# A nanobody against a Nocardia SagB-type dehydrogenase

An arginine, set in a strand between a histidine and a pair of leucines, is the most distinctive residue of the site considered here. Its side chain offers both a charged tip and a long nonpolar stem. The target is a SagB-type dehydrogenase family enzyme from Nocardia, possibly one domain of it, and the binder is a 122-residue nanobody. All structures and outcomes are computed, and none has been tested by experiment.

Target sequence: MRRRTVRDFAERPITAEAAGQLLWAAQGLVDGEHRTTPSAGGLYPLSVALTAGNVDGISPGVYHYEPTAHRLLCRSDEDPRGALRDAAIDDQPWLATAPAVLVLTADIDRATDHFADQPPHGRRGERYAYIETGHAAQNVYLQATALGLGTVLVGGFDETRLVTTIPALCPAGHRPTALLPVGHPAGPRSGGSPLDGR

Starting nanobody: QVQLQESGGGSVQAGGSLTLSCAASGYSNIINVIGWFRQAPGKENEGVAAILSFGGSTTYADSVKGRFTISRDNAKDTVYLRMNSLKPEDTAIYYCASLGLFNRLSKEPDYWGQGTQVTVSS

Structure prediction before any mutation:
Amino acid sequence: MRRRTVRDFAERPITAEAAGQLLWAAQGLVDGEHRTTPSAGGLYPLSVALTAGNVDGISPGVYHYEPTAHRLLCRSDEDPRGALRDAAIDDQPWLATAPAVLVLTADIDRATDHFADQPPHGRRGERYAYIETGHAAQNVYLQATALGLGTVLVGGFDETRLVTTIPALCPAGHRPTALLPVGHPAGPRSGGSPLDGR
Amino acid sequence: QVQLQESGGGSVQAGGSLTLSCAASGYSNIINVIGWFRQAPGKENEGVAAILSFGGSTTYADSVKGRFTISRDNAKDTVYLRMNSLKPEDTAIYYCASLGLFNRLSKEPDYWGQGTQVTVSS
């Protein structure tokens, strides 16, 4: 069974418009009050950052998405792809080649405090934040598929190394919960070795 | 804090040209779509043209395609609307507006300028 090549993304850029649609799918504002991803108690502890490496209309850098204005705020002008690969676990070499990575983050302490007096004994808020991360990631996957783009949820990363290597990545008080590299799927595989290195 | 300030309006005869400017202060670190809208007396706002603030992707209303050009000068943080072959029906107050990341001329903008009058006489 073939799942992916090691190099999953073409070198072709994605557009700023596509990035905007993916960001909206993750955390967009729907009726002036709610977001595209549901949130327990209407708390909305999640945010999304964009690490742009090869996005037409967006210079390389680290950006924070603002749902209320549907816009990006630049937090760093350094290309983050090498740092993302360095922070990721060894089986994720494609993070450096993706044209963009959506980074889901959460204010875990705020979520924990909001639900602190409910079972399971101070951990319900954290549980909800990770469940909501899964909802947001699925919305991004569906939107990427509709745009002809590929993505994957990366939950295996060194959180401390990631935030140390890319200090602009998370809003204050947030921790990264998932990485979603996005891009055009690599072209048809050559007649080479889809299972090499297995 | 972001601010939008229009200038360059005035009176011109049909067939003439004008260039409107939108000073977009506070946008230097923001990726956003900036658009021009217009409102004729007694009518609702109409989207005219939009540009991604750093990327150059542009959209135009059908009524102005081929006559109007939107552009950006990054050094001056200014968005321009060059209007050629003007017609009396182009008479309106023109507004510079912030549109978020989508190029949605039909969507209500999240921030407006003060407006500049364009009058096209027969």
């Amino acid at each position: 069974m073939r799942r992916r090549t090691v190099r999953d993304f073409a070198e072709r850029p994605i557009t700023a418009e596509a990035a905007g649609q993916l960001l909206w799918a993750a955390q967009g504002l729907v009726d002036g009050e709610h977001r595209t991803t549901p949130s327990a108690g209407g708390l909305y502890p999640l945010s999304v950052a964009l690490t742009a490496g090869n996005v037409d209309g967006i210079s390389p850098g680290v950006y924070h998405y603002e749902p209320t204005a549907h816009r990006l705020l630049c937090r760093s002008d350094e290309d983050p792809r090498g740092a993302l690969r360095d922070a990721a676990i060894d089986d994720q070499p494609w993070l450096a080649t993706a044209p963009a990575v959506l980074v889901l983050t959460a204010d875990i302490d705020r979520a924990t405090d909001h639900f602190a007096d409910q079972p399971p004994h101070g951990r319900r808020g954290e549980r909800y934040a990770y469940i909501e991360t899964g909802h947001a990631a699925q919305n991004v996957y569906l939107q990427a598929t509709a745009l002809g783009l590929g993505t994957v949820l990366v939950g295996g990363f060194d959180e401390t190394r990631l935030v140390t290597t890319i200090p602009a990545l998370c809003p204050a008080g947030h921790r990264p919960t998932a990485l979603l590299p996005v891009g055009h799927p690599a072209g048809p595989r050559s007649g080479g070795s889809p299972l090499d290195g297995r | 804090q972001v601010q939008l300030q229009e200038s360059g309006g005035g009176s011109v005869q049909a067939g003439g040209s004008l260039t409107l400017s939108c000073a977009a202060s506070g946008y230097s670190n923001i990726i956003n779509v900036i658009g021009w809208f217009r409102q004729a007396p007694g009518k609702e706002n109409e989207g005219v043209a939009a540009i991604l603030s750093f990327g150059g992707s542009t959209t135009y209303a059908d009524s102005v395609k081929g006559r109007f050009t939107i552009s950006r000068d990054n050094a001056k943080d200014t968005v321009y609307l060059r209007m050629n072959s003007l017609k009396p029906e182009d008479t309106a107050i023109y507004y510079c507006a912030s549109l978020g990341l989508f190029n949605r001329l039909s969507k209500e903008p999240d921030y407006w300028g003060q407006g500049t009058q364009v009058t096209v006489s027969s």

Residues are numbered sequentially along each chain, without an antibody scheme. Every replacement is made in the binder, and each design is compared with the working design, the best so far. Initially this is the starting nanobody, which cannot be placed confidently on the target.

## The three binding loops

Design 1 combines N32R in CDR1 with F102M in CDR3, where neither original residue has reliable contacts. Together they lower predicted affinity. The binder's position remains uncertain, so contacts cannot explain the decline.

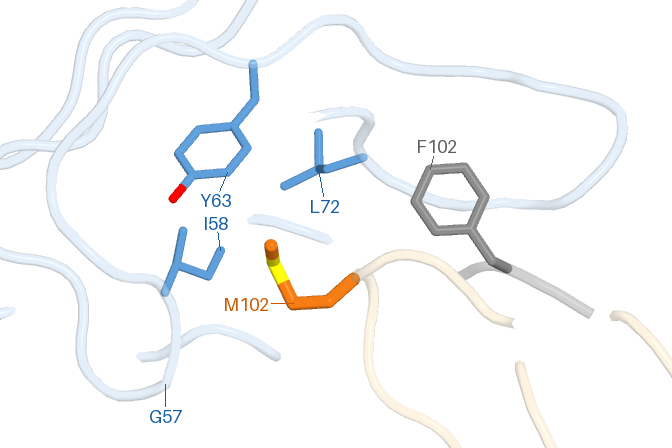
F102M near target Gly57, Ile58, Tyr63 and Leu72, with the old binder laid onto the new pose, the old side chain gray, the new one orange and target residues blue. Each close-up shows one of several predicted models, with close polar atoms joined by dashes; the text follows the consensus of the predictions, so the two can differ.

Design 2 introduces I31S in CDR1 and G55N in CDR2, again at positions without known partners. Predicted affinity decreases relative to the starting nanobody. No dependable pose emerges to suggest a reason, and both replacements are dropped.

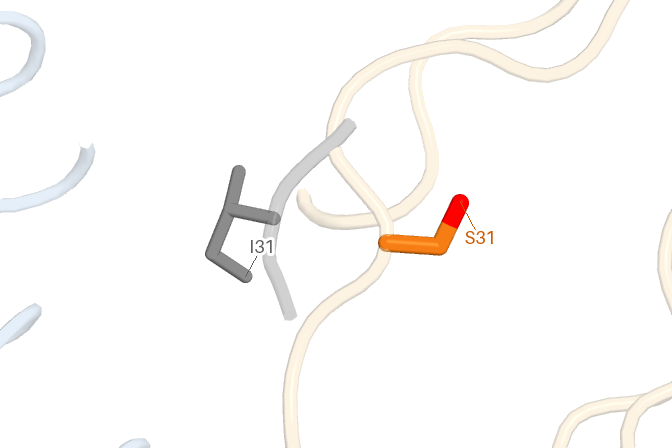
I31S, with the old binder laid onto the new pose and no target residue close enough to be drawn.

Design 3 replaces two phenylalanines with no established contacts, through F54R in CDR2 and F102V in CDR3. The predicted outcome for binding is a large improvement. The binder now has a defined pose, in which Arg54 forms a salt bridge with target Asp77 and a hydrogen bond to Ser59, while Val102 grazes target His70. Charge pairing may help locate CDR2, and the smaller valine may ease the approach of CDR3, although their contributions are not separated. This becomes the working design.

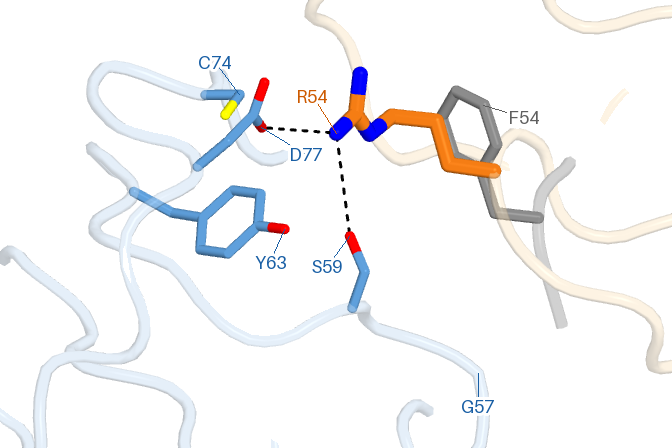
F54R with target Gly57, Ser59, Tyr63, Cys74 and Asp77.

## The Arg71 strand and its acidic flanks

Design 4 carries I30L in CDR1 and L101I in CDR3. Ile30 rests on target Arg71 and Leu73. Leu101 lies against target Gly20, His70 and Arg71, with a main-chain hydrogen bond to His70. When the pair is modeled, the complex is strongly destabilized, and the pose becomes uncertain. Both replacements merely move a side-chain branch, which suggests that shape matters beyond hydrophobicity at one or both positions.

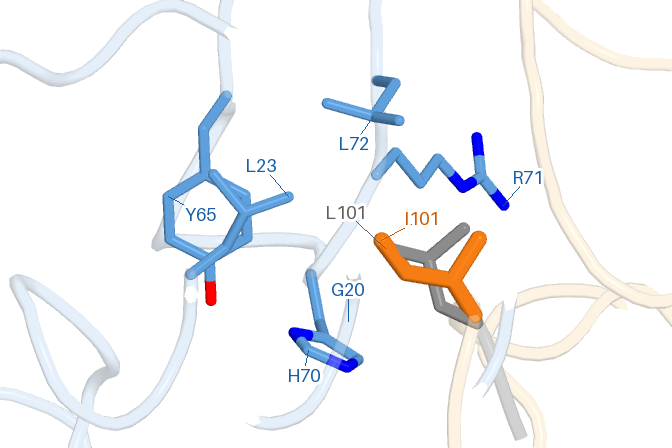
L101I with target Gly20, Leu23, Tyr65, His70, Arg71 and Leu72.

Design 5 pairs I30Q, at the same contact with target Arg71 and Leu73, with R104N in CDR3, where Arg104 forms a salt bridge to target Glu17. This variant is predicted to bind less tightly than the working design. Gln30 preserves the packing and adds a hydrogen bond to Arg71, but Asn104 finds no lasting partner. Loss of the charge pair is the likelier cause.

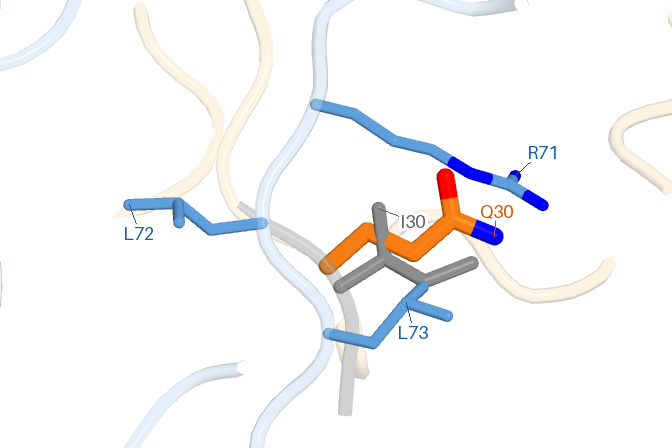
I30Q with target Arg71, Leu72 and Leu73.

Design 6 makes Y27F in CDR1, R54T in CDR2 and G100N in CDR3. Tyr27 has no persistent contact, Arg54 engages target Ser59 and Asp77, and Gly100 brushes target Ala69 and His70. The replacements leave the predicted hold on the target much looser, with no reliable pose. Threonine cannot form the salt bridge, and asparagine may crowd a place suited to glycine, so either could contribute.

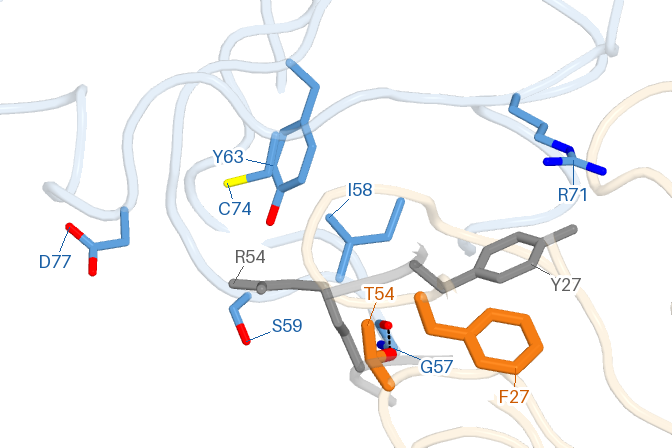
R54T and Y27F with target Gly57, Ile58, Ser59, Tyr63, Arg71, Cys74 and Asp77.

Design 7 joins R54F, at the link to target Ser59 and Asp77, with V102L, where valine lightly touches target His70. These lower predicted affinity. Phe54 only skims target Gly57 and Ser59, and Leu102 makes faint contact with target Glu17, Gln21 and His70. The missing salt bridge plausibly explains the decline. A pose survives, however, and this design differs from the starting nanobody only at position 102, so Arg54 appears helpful without being essential.

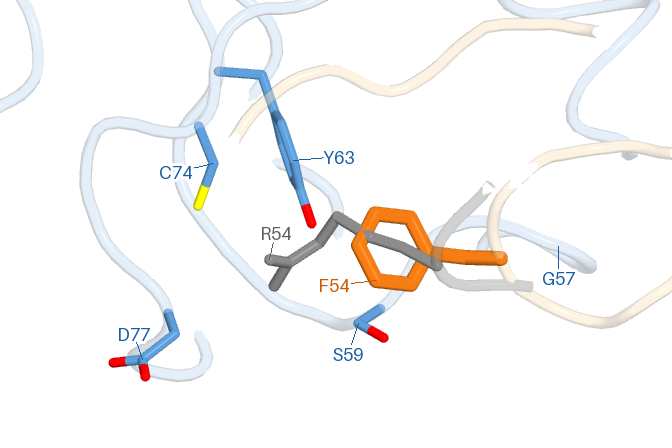
R54F with target Gly57, Ser59, Tyr63, Cys74 and Asp77.

Design 8 combines Y27D, at a position without steady contacts, with G100N beside target Ala69 and His70. Predicted affinity decreases sharply, and the binder can no longer be placed with confidence. G100N is shared with design 6, which suggests little room for a side chain here, although Tyr27 is also replaced in both.

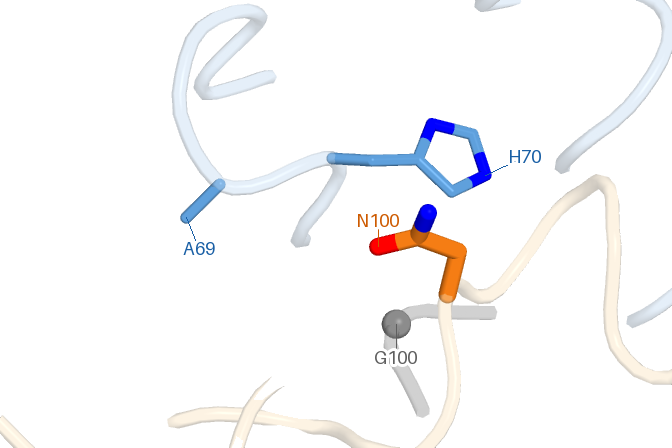
G100N with target Ala69 and His70.

Design 9 introduces I30W and N32W in CDR1 and L52P in CDR2. Ile30 packs against target Arg71 and Leu73, Asn32 just reaches Arg71, and Leu52 rests on target Gly57. The predicted outcome for binding is a large improvement. Trp30 spreads across target Glu66, Arg71, Leu72 and Leu73, and Trp32 also packs on Arg71, while Pro52 has no steady contact. Elsewhere, binder Tyr111 settles on target Ala69, Arg54 loses its hydrogen bond to Ser59, and Leu101 leaves Gly20.

Broad indole rings suit both an arginine side chain and neighboring leucines, so greater coverage of the strand is a reasonable explanation. Proline may also stiffen CDR2. All three replacements pass together into the working design.

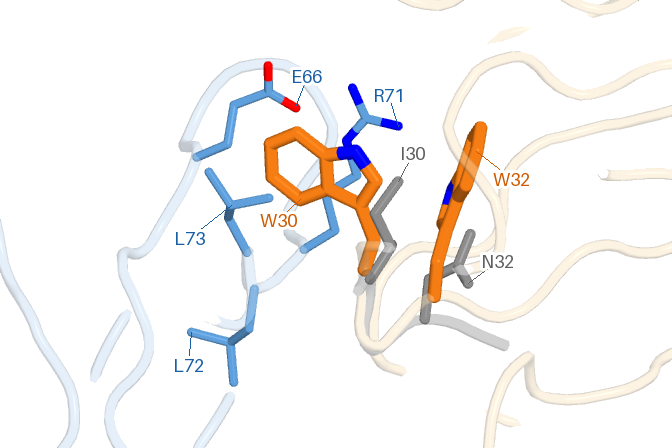
I30W and N32W with target Glu66, Arg71, Leu72 and Leu73.

## Packing from Glu66 to Leu73

Design 10 makes W30L and L101I. Trp30 covers target Glu66 and Arg71 through Leu73, while Leu101 packs along target His70 through Leu72 and keeps its main-chain bond to His70. In the model, the complex is strongly destabilized and has no trustworthy pose. Leucine offers less surface than tryptophan, and isoleucine's branch near the backbone may disturb the bond to His70.

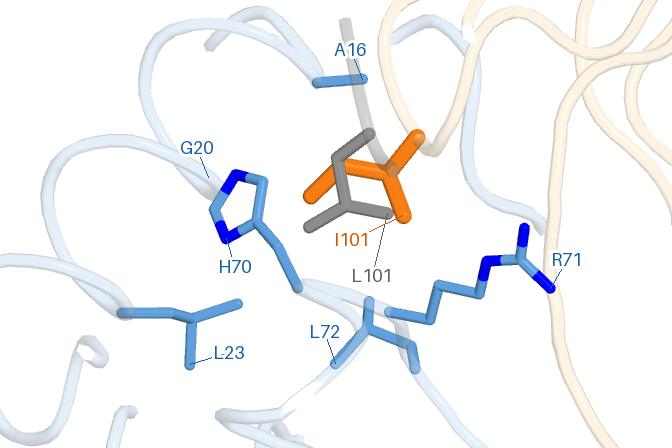
L101I with target Ala16, Gly20, Leu23, His70, Arg71 and Leu72.

Design 11 combines P52L, where proline has no regular partner, with L101I at the contact with target His70 through Leu72. This variant is expected to bind far less tightly than the working design. Its pose is unresolved even with Trp30 present. Because Leu52 is compatible with the pose of design 3, L101I is the stronger suspect, though it is not isolated.

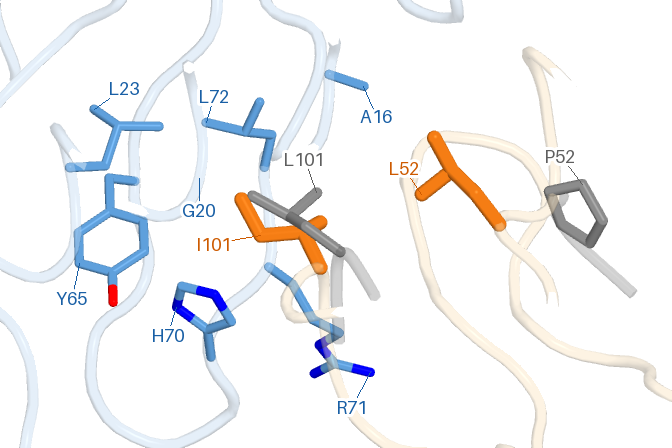
L101I and P52L with target Ala16, Gly20, Leu23, Tyr65, His70, Arg71 and Leu72.

Design 12 pairs W30L, on the patch around target Arg71, with P52L at the noncontacting proline. The predicted hold on the target is left much looser, and the pose is again uncertain. Leu101 is intact here, so the loss probably reflects reduced packing at position 30, an altered CDR2 shape, or both.

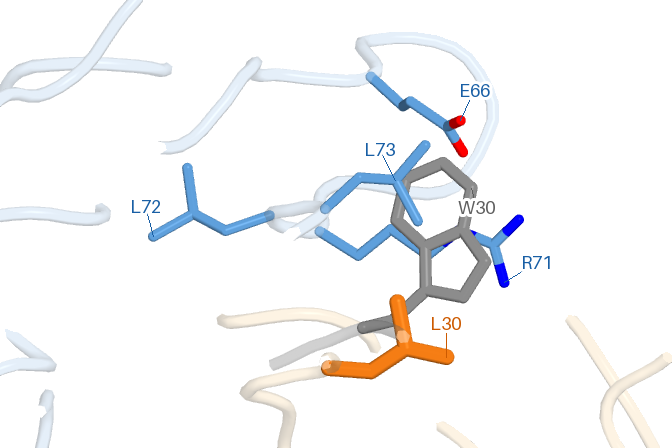
W30L with target Glu66, Arg71, Leu72 and Leu73.

Design 13 unites W30L, P52L and L101I, changing two residues that lie on the target's Arg71 strand and the proline that does not. Together they greatly lower predicted affinity. No credible placement remains, consistent with the results for each pair.

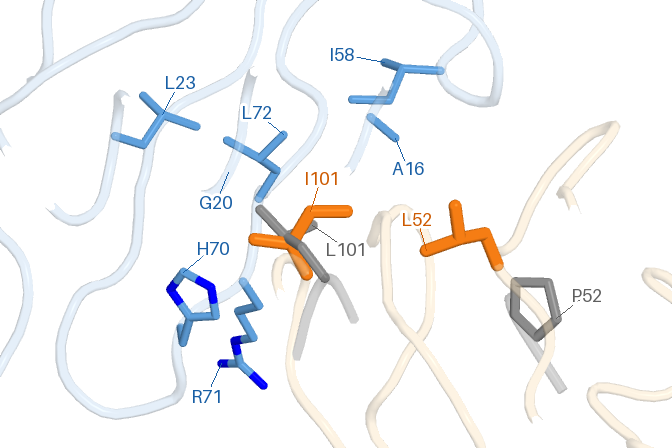
L101I and P52L with target Ala16, Gly20, Leu23, Ile58, His70, Arg71 and Leu72.

Design 14 makes W30I and V33T in CDR1. Trp30 spans target Glu66 and Arg71 through Leu73, whereas Val33 has no stable target contact. Predicted affinity decreases steeply, and confidence in the pose is lost. Ile30 supports a pose in design 3, so its smaller size may be only part of the reason. It may suit the remodeled loops poorly, or the polar threonine may unsettle CDR1.

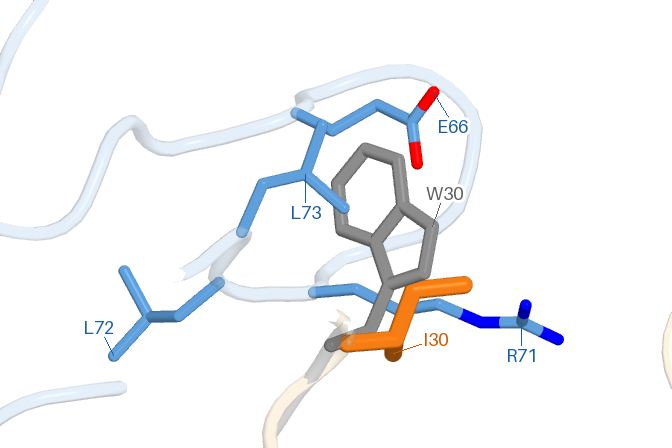
W30I with target Glu66, Arg71, Leu72 and Leu73.

## CDR3 beside Ala69 and His70

Design 15 combines V102Y and Y111G. Val102 grazes target His70, and Tyr111 rests on target Ala69. The predicted outcome for binding is essentially no change. Tyr102 packs against His70, showing that a ring can fit here in this background, while Gly111 makes no lasting contact. The gain and loss may cancel, or both may be minor. The working design is retained.

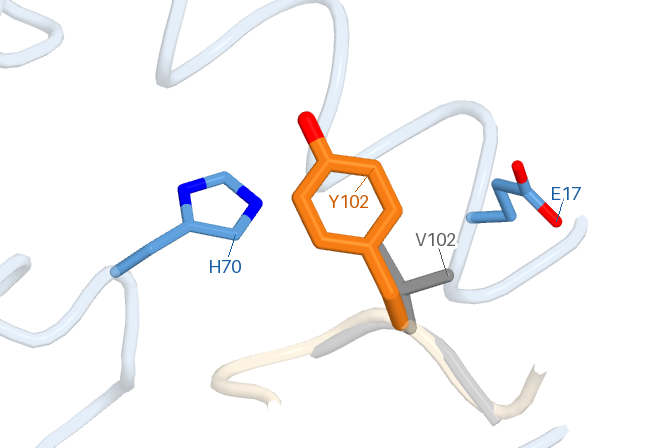
V102Y with target Glu17 and His70.

## The interface as a whole

The best overall is design 9, which carries I30W, N32W, L52P, F54R and F102V. It is predicted to bind far better than the starting nanobody, although confidence in its interface is only moderate.

Its sequence: QVQLQESGGGSVQAGGSLTLSCAASGYSNWIWVIGWFRQAPGKENEGVAAIPSRGGSTTYADSVKGRFTISRDNAKDTVYLRMNSLKPEDTAIYYCASLGLVNRLSKEPDYWGQGTQVTVSS

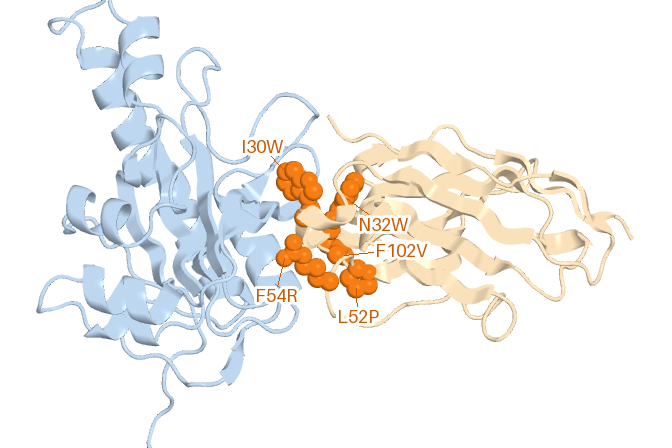
The whole final complex, with the target pale blue, the binder pale orange and side chains that differ from the start shown as orange spheres.

The predictions favor a binder that follows the target strand from His70 to Cys74 with both backbone and side chains. Binder Asn29, Ile31 and Leu101 form main-chain hydrogen bonds with target Cys74, Leu72 and His70, respectively. Large aromatic residues at binder positions 30 and 32 cover Arg71. Position 31 supplies a nonpolar side chain for target Ile58, Tyr63 and Leu72, and leucine is favored at 101. On the flanks, arginines at 54 and 104 pair with target Asp77 and Glu17. Positions 102 and 111 appear more accommodating.

The predictions disfavor designs that lose either salt bridge, shrink Trp30, or place isoleucine at 101 or asparagine at 100, and they support keeping Pro52 and Val33. Because these replacements are made in combination, each individual preference remains an inference.